Side-chain swaps in a minibinder against a methyltransferase DNA binding domain

The target is methylated-DNA-[protein]-cysteine S-methyltransferase DNA binding domain-containing protein.

Target sequence: MEQGTFTDQVYQVVARIPYGRVATYGQIAFFIGAPRSARQVGNALSHTPSFLSLPCHRVVNRLGRTAPGWTEQRRLLEGEGVSFRENGTVDLARSLWRPEE

Starting minibinder: QPARYSLRLINQARVGGEQYFFMLARNEESGKESRWVFRQRGNKLELVPLNKKLPIEKQLKEIYKSQGFSKKEQKKFKKAFKKFLKKSKKYLQ

The two are predicted to dock like this:
């Protein structure tokens, strides 16, 4: 129950990230009640089954950096209208998902 | 290596011209099961997000917003969702 519950919670939160917005690994960890598990969130997303159509490209680190080695991630985000700063990070002030109640 | 899941279909419904599948997903390594709801998108299944921390009625309200359901569509989806909860309960205890 617990392993599937954590990974399930990660997938459910990621599925909620709107088009044109991003979330950080830490933000997702916080939303699922495991605020110290940002690395485990990243690990779960790296193993996402191909049959799930999750918007994993909308997840970045706390500085707005895309996943290392995923060269297409920036292009996908830019196609959704997400702005990048000169240093190559997402402009979180403009694009961070703010899931209000 | 992608995580491996076995999916079991519990029920399905067509709502607003879209096909929805209500499934139990069992992680093949841990044996743990979770409720997943999918909307068909071409050859792939798109996960319909469930905010499982909320009461059922609030979960439904979030789904209605995310899927853009009319009042008639909400009624149809709610019936299917509640059937799913009832039929799948024994597998999650």
């Amino acid at each position: 129950m617990e392993q599937g519950t954590f990974t399930d919670q990660v997938y459910q939160v990621v599925a909620r990230i709107p088009y044109g917005r991003v979330a950080t690994y830490g933000q997702i960890a916080f939303f699922i009640g495991a605020p110290r598990s940002a690395r485990q969130v990243g690990n779960a997303l790296s193993h996402t089954p191909s049959f799930l159509s999750l918007p994993c490209h909308r997840v970045v680190n706390r500085l707005g950096r895309t996943a290392p080695g995923w060269t297409e991630q920036r292009r996908l985000l830019e196609g959704e209208g997400v702005s990048f700063r000169e240093n190559g990070t997402v402009d979180l002030a403009r694009s961070l998902w703010r899931p209000e109640e | 290596q992608p995580a491996r899941y076995s999916l079991r279909l519990i029920n399905q419904a067509r709502v607003g011209g879209e096909q929805y599948f209500f499934m139990l997903a069992r992680n093949e390594e841990s044996g743990k099961e979770s409720r997943w709801v999918f909307r068909q998108r071409g050859n792939k299944l798109e996960l319909v997000p469930l905010n499982k921390k909320l009461p059922i009625e609030k979960q439904l309200k979030e789904i209605y917003k995310s899927q853009g359901f009319s009042k008639k569509e909400q009624k149809k989806f709610k019936k299917a969702f509640k059937k799913f909860l009832k039929k799948s309960k024994k597998y999650l205890q």

All structures and effects on binding here are computed predictions, not measurements.

Round 1. With P2D+A3Y+L47H in the starting binder, predicted affinity decreases sharply. Binder A3 had made a backbone-to-backbone hydrogen bond with target H47 and rested against target P49, with binder P2 brushing the same stretch. On strand 4, binder L47 had packed against target L54. The variant cannot be placed reliably. A bulky tyrosine could crowd the backbone pairing, and histidine is a more polar partner for leucine, but these effects cannot be separated.

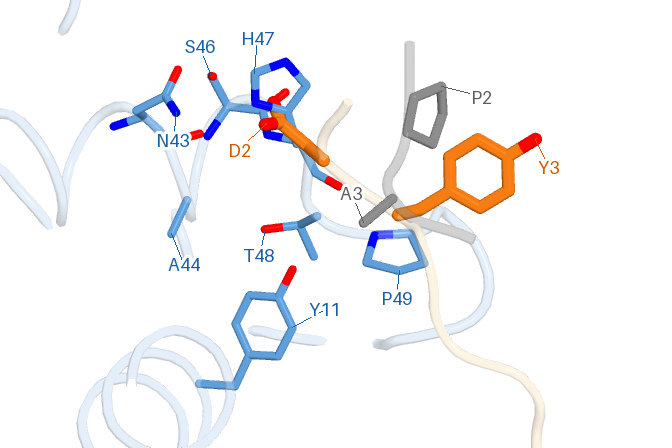
A3Y and P2D overlaid on the earlier pose near target H47, T48 and P49, with old side chains in gray, new ones in orange and target residues in blue. Only one of the repeated predictions is pictured each time, with dashes for its possible hydrogen bonds; the text goes by what most predictions agree on, which may be fewer bonds.

Round 2. L7V+S34F+V48F+L50F comes out far behind the start in the prediction. Binder L7, on strand 1, had packed against target F51, and binder S34, on strand 3, against target D8. The binder's loop residues V48 and L50 lay by target Q12, with L50 hydrogen bonding to it through its backbone. No dependable complex emerges. Valine may fall short of the target's ring, or the added phenylalanines may not fit beside these polar residues.

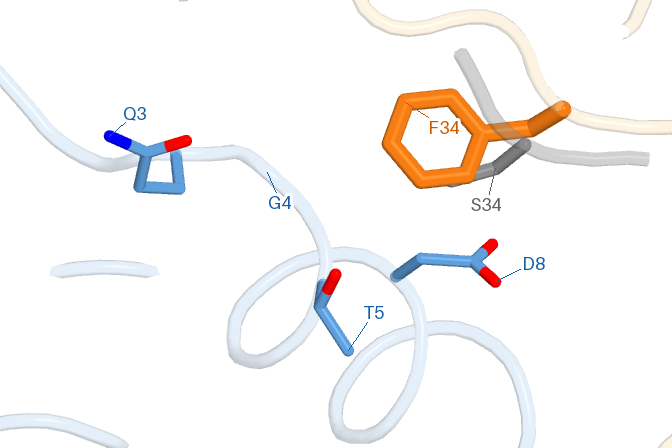
S34F with target Q3, G4, T5 and D8.

Round 3. K32R+K44L+P49E+E62D is predicted to weaken binding greatly. Of these binder residues, only P49 had substantial contacts, sitting against A15 and R16 on a target helix. Glutamate might seem a natural partner for that arginine, yet the variant has no settled position on the target. Losing proline's nonpolar ring and its restraint on the loop is one plausible cause.

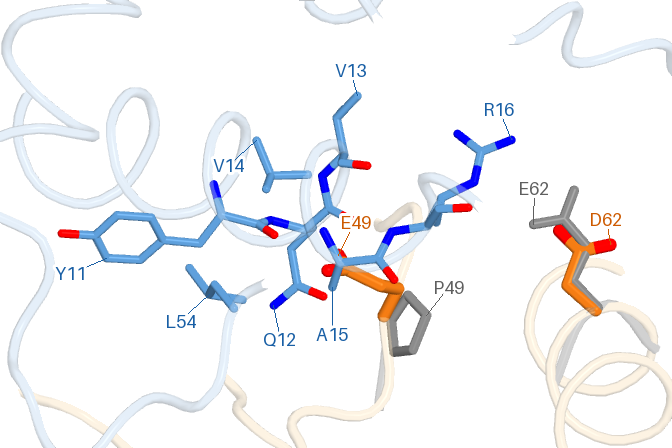
P49E and E62D overlaid on the earlier pose near target Q12, A15 and R16.

Round 4. For W36Q+K53T, computed binding goes down a long way. Binder W36, on strand 3, had hydrogen bonded to target D8 while nestling against target Y11, F51 and L52. Binder K53 had reached from a loop to hydrogen bond with the backbone of target F31. Glutamine can donate a hydrogen bond but lacks the broad indole surface, so the tryptophan is the likelier loss, though the variant's docking is too uncertain to confirm it.

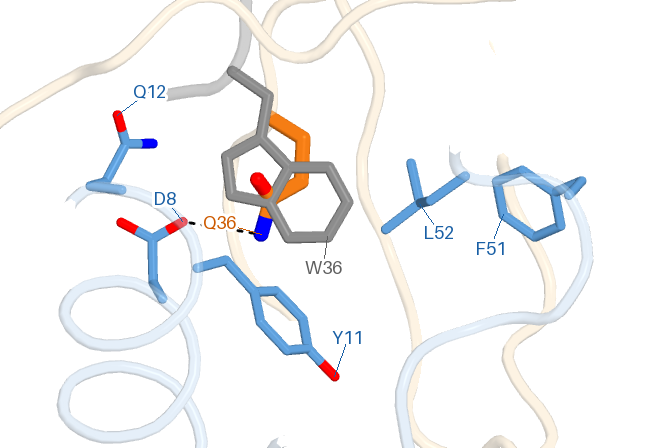
W36Q among target D8, Y11, Q12, F51 and L52.

Round 5. With L45F+L47I+E62D, predicted binding is weaker, and the start remains the working design. On strand 4, binder L45 had grazed target F51, L52 and S53, and binder L47 had leaned on target L54. Binder E62, in helix 1, only skimmed target R16. Each swap keeps its chemical class, yet the binder loses its defined placement, which suggests that shape matters as well as hydrophobicity or charge.

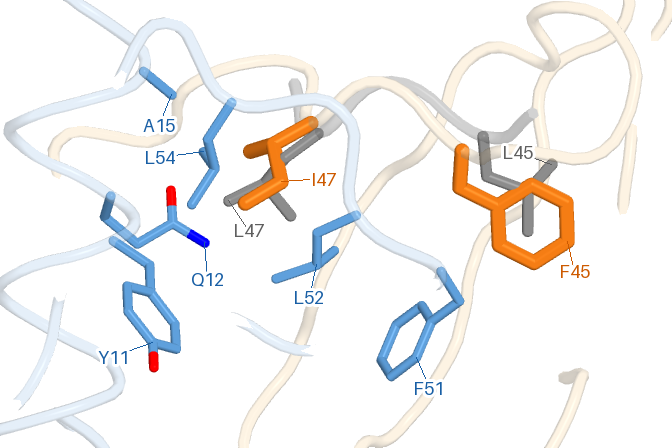
L47I and L45F beside target Y11, A15, F51, L52 and L54.

Round 6. A3I+K53I comes out ahead in the prediction and becomes the working design. Binder I3 keeps the backbone pairing with target H47 and now packs against that histidine, whereas alanine lay against target P49. Binder I53 gives up the hydrogen bond to target F31 and only brushes target Q9 and F31. The larger aliphatic side chain at binder position 3 seems the likelier benefit, but it is not tested alone.

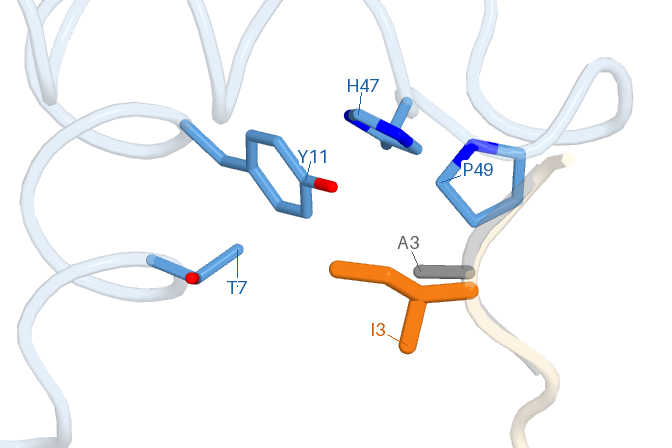
A3I with target T7, Y11, H47 and P49.

Round 7. F38L+I53K leaves predicted affinity about level, so the working design stays. On strand 3, binder L38 scarcely reaches target L52, which phenylalanine had packed against, and the restored binder K53 only grazes target F31. Meanwhile, binder K44 settles against target F51 and S53, and binder L45 gains a backbone-to-backbone hydrogen bond with target F51. The closer fit of strand 4 may offset the lost packing.

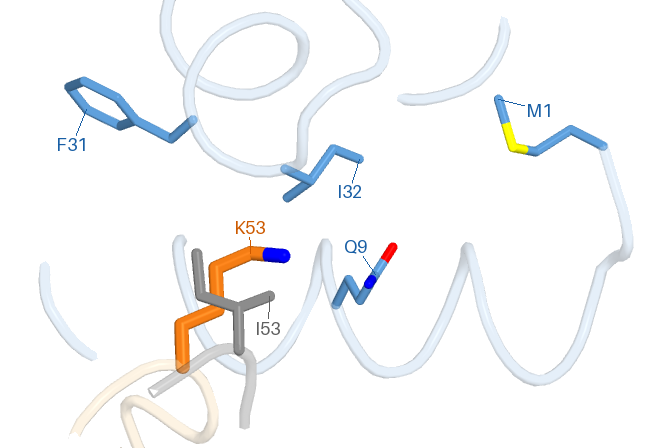
I53K near target M1, Q9, F31 and I32.

Round 8. After S34A+Q59V, computed binding is essentially unchanged, and the pair is not kept. Binder A34 sits against target D8 as serine did, suggesting that the hydroxyl is dispensable. Binder V59, in helix 1, meets target M1 where glutamine had no lasting contact, and binder K52, I56 and F81 also gather around that methionine. These additions bring no evident gain, perhaps because the end of a chain is mobile.

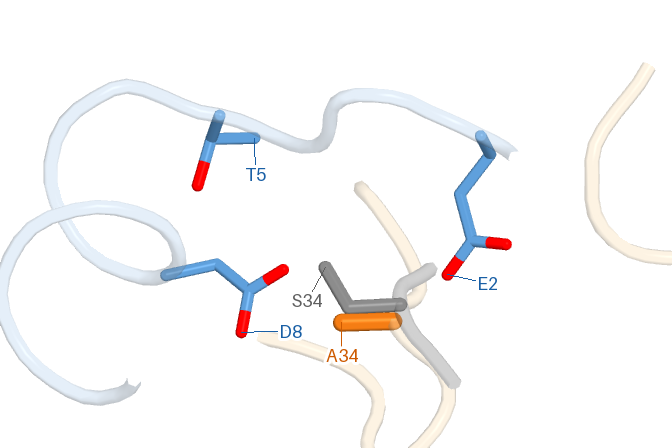
S34A beside target E2, T5 and D8.

Round 9. With S34A+F38L+I53K+L92F, predicted affinity increases, and all four swaps join I3 in the working design. Binder A34 stays against target D8, and binder L38 eases off target L52. Binder K53 replaces isoleucine's glancing contacts with a hydrogen bond to the backbone of target I32. In helix 2, binder F92 lies against target E2, as leucine did. Strand 4 also engages more fully: binder L45 gains a backbone pairing with target S53, and binder L47 adds packing against target Y11 and Q12. Only S34A+L92F distinguishes this variant from round 7, so the larger ring may help, alone or in combination.

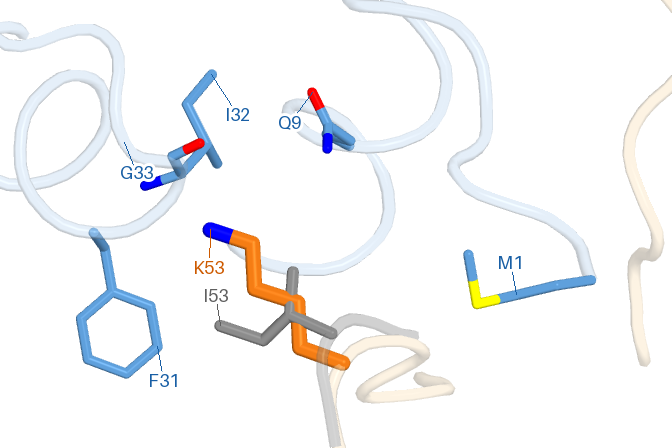
I53K with target Q9, F31, I32 and G33.

Round 10. I56P+Q59V+S88T sends computed binding down steeply. None of these binder helix residues had a persistent target contact in the working design, and the variant yields no trustworthy complex, so contacts do not explain the drop. Proline and the beta-branched valine and threonine are generally poor helix formers, so the binder's own fold may suffer.

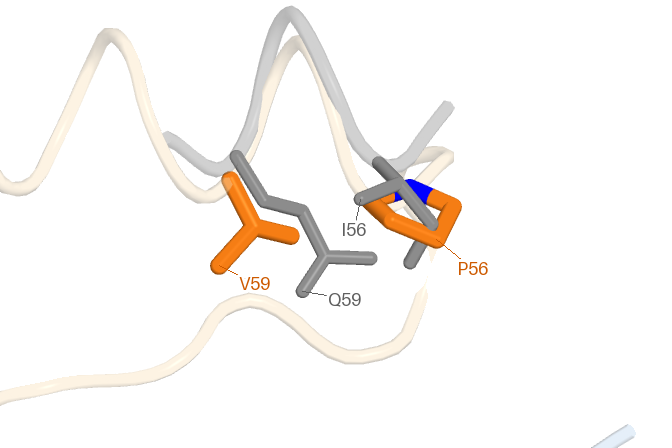
I56P and Q59V overlaid on the earlier pose, with no target residue near enough to draw.

Round 11. A34R+L38Y+L45M falls far behind the working design in the prediction. Binder A34 had sat against target D8, binder L38 had lightly touched target L52, and binder L45 had paired its backbone with target F51 and S53. The variant's placement is unresolved. Arginine could in principle pair with the aspartate, but it may be too large here, as phenylalanine may have been in round 2. The other swaps could also disturb the strand pairing.

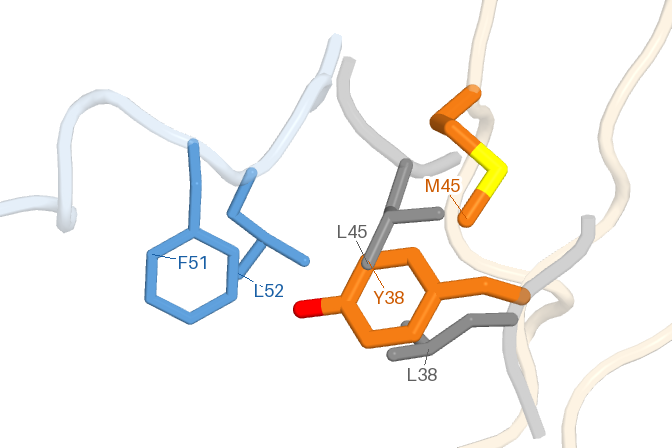
L45M and L38Y overlaid on the earlier pose beside target F51 and L52.

Round 12. With K44I+V48L+K52E, predicted binding is much weaker. The binder's loop residue K52 had formed salt bridges with target E2 and D8, while binder K44 rested on target S53 and binder V48 brushed target Q12. No reliable new contacts can be read. Putting glutamate between acidic target residues should turn attraction into repulsion, which makes K52E the leading suspect.

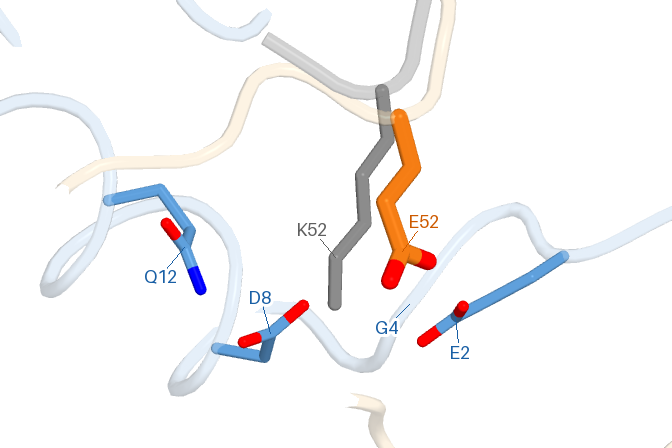
K52E overlaid on the earlier pose near target E2, G4, D8 and Q12.

Round 13. N11D+S70N+F84W is predicted to strengthen binding, and all three swaps enter the working design. Binder positions 11, on strand 1, and 70, in a loop, have no lasting target contact before or after. In helix 2, binder W84 just reaches target M1, where phenylalanine had no stable contact. Elsewhere, binder Y5 gains packing against target F51, and binder R35 and K52 against target M1. The benefit may be indirect, through a small adjustment of the fold, and no single swap can be credited.

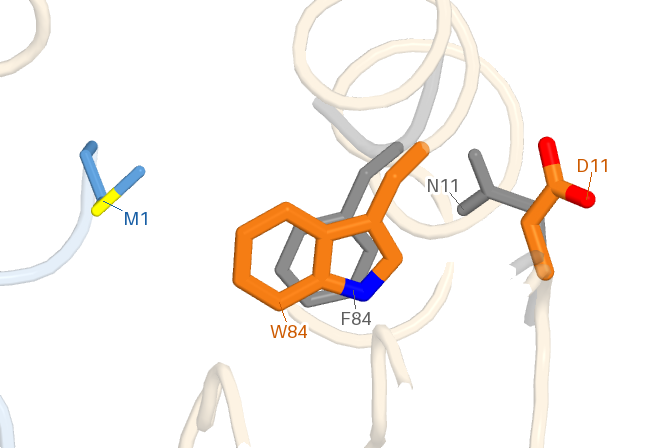
F84W and N11D with target M1.

Round 14. For E29D+E33Y+N43E, predicted affinity decreases. These binder positions, 33 on strand 3 and the others in loops, make no consistent target contact in either version. Binder K52 picks up target Q12, but binder Y5 loses its packing with target F51, and binder R35 with target M1. Both lost contacts had appeared in round 13, which hints that they matter, although how these swaps disturb them is unclear.

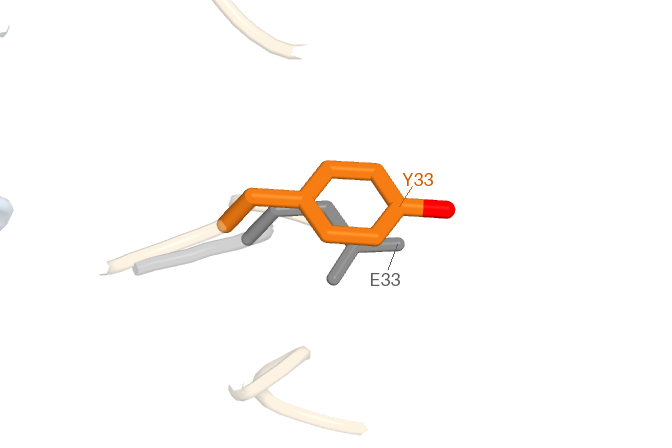
E33Y, with no target residue close enough to show.

Round 15. P2G+L47F+P49I+N51Y makes predicted binding far weaker. Binder L47 had fitted among target Y11, Q12, A15 and L54, and binder P49 against target A15 and R16. Binder P2 and N51 had only glancing contacts. The variant finds no convincing fit. Phenylalanine may overfill the leucine's site, and removing the prolines may loosen their loops.

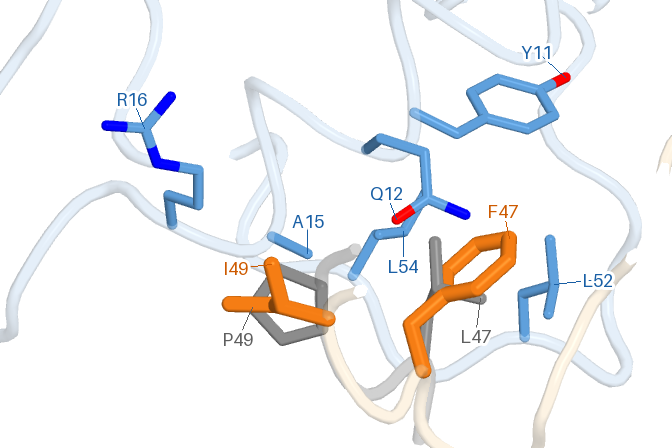
L47F and P49I among target Y11, Q12, A15, R16 and L54.

Round 16. With Q1M+L38A+K44I+L47Q, computed binding goes down heavily, and the working design stands. Binder Q1 and L38 had only skimmed target H47 and L52, respectively, while binder K44 lay against target S53. The new arrangement is uncertain, but glutamine would put a polar amide where binder L47 met target Y11, A15 and L54. Histidine, isoleucine, phenylalanine and glutamine at this position all accompany predicted losses, consistent with a need for leucine's shape and nonpolar character, though each comes with other swaps.

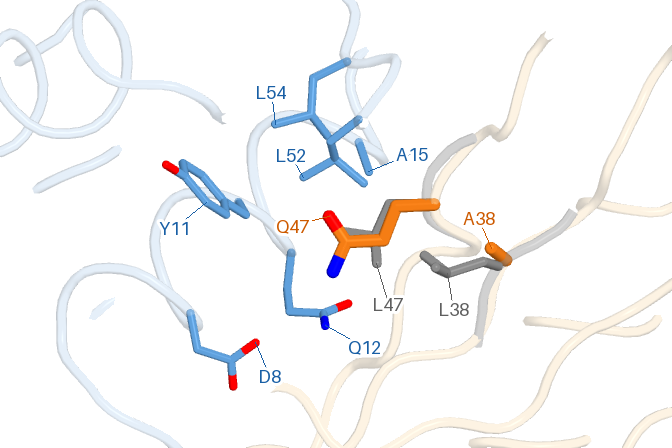
L47Q and L38A overlaid on the earlier pose near target Y11, Q12, A15, L52 and L54.

The best design overall comes from round 13. It carries A3I+N11D+S34A+F38L+S70N+F84W+L92F, with binder position 53 back to its original lysine. Its predicted binding is far stronger than the start's, and its interface is modelled with confidence.

Final minibinder: QPIRYSLRLIDQARVGGEQYFFMLARNEESGKEARWVLRQRGNKLELVPLNKKLPIEKQLKEIYKSQGFNKKEQKKFKKAFKKWLKKSKKYFQ

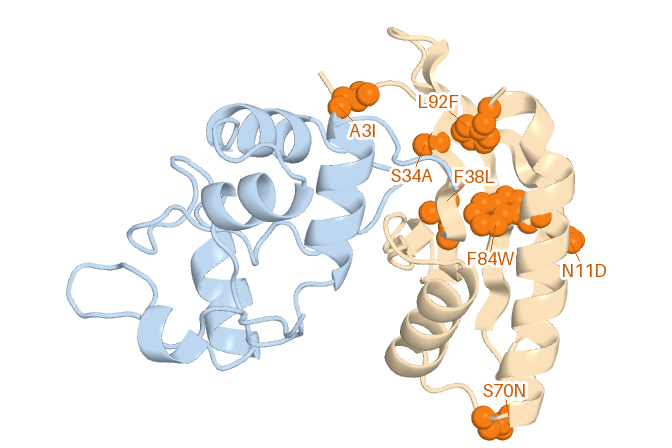
The whole final complex, with the target in pale blue, the binder in pale orange and side chains that differ from the start as orange spheres.

Against this target, the predictions favor a closely fitted nonpolar center. Binder position 36 suits tryptophan, which covers target Y11, F51 and L52 while hydrogen bonding to target D8. Binder Y5 and L7 add aromatic and aliphatic packing against target F51. Leucine at binder position 47 fits between the target helix and target L54, and proline at binder position 49 rests against target A15 and R16.

Around that center, the favored design uses backbone hydrogen bonds, from binder I3 to target H47, binder L45 to target F51 and S53, and binder L50 to target Q12. It places a small residue at binder position 34 and positive charge opposite the target's acids, with binder R35 meeting target E2 and binder K52 meeting target E2 and D8. Nonpolar binder residues I56, F81, L85 and F92 cover the target's N-terminus, although extra contact with target M1 does not always improve the prediction.

The predictions argue against bulk at binder position 34, negative charge at 52, proline at 56, and replacing binder W36, L47 or P49. Since every round combines swaps, each of these preferences is an inference.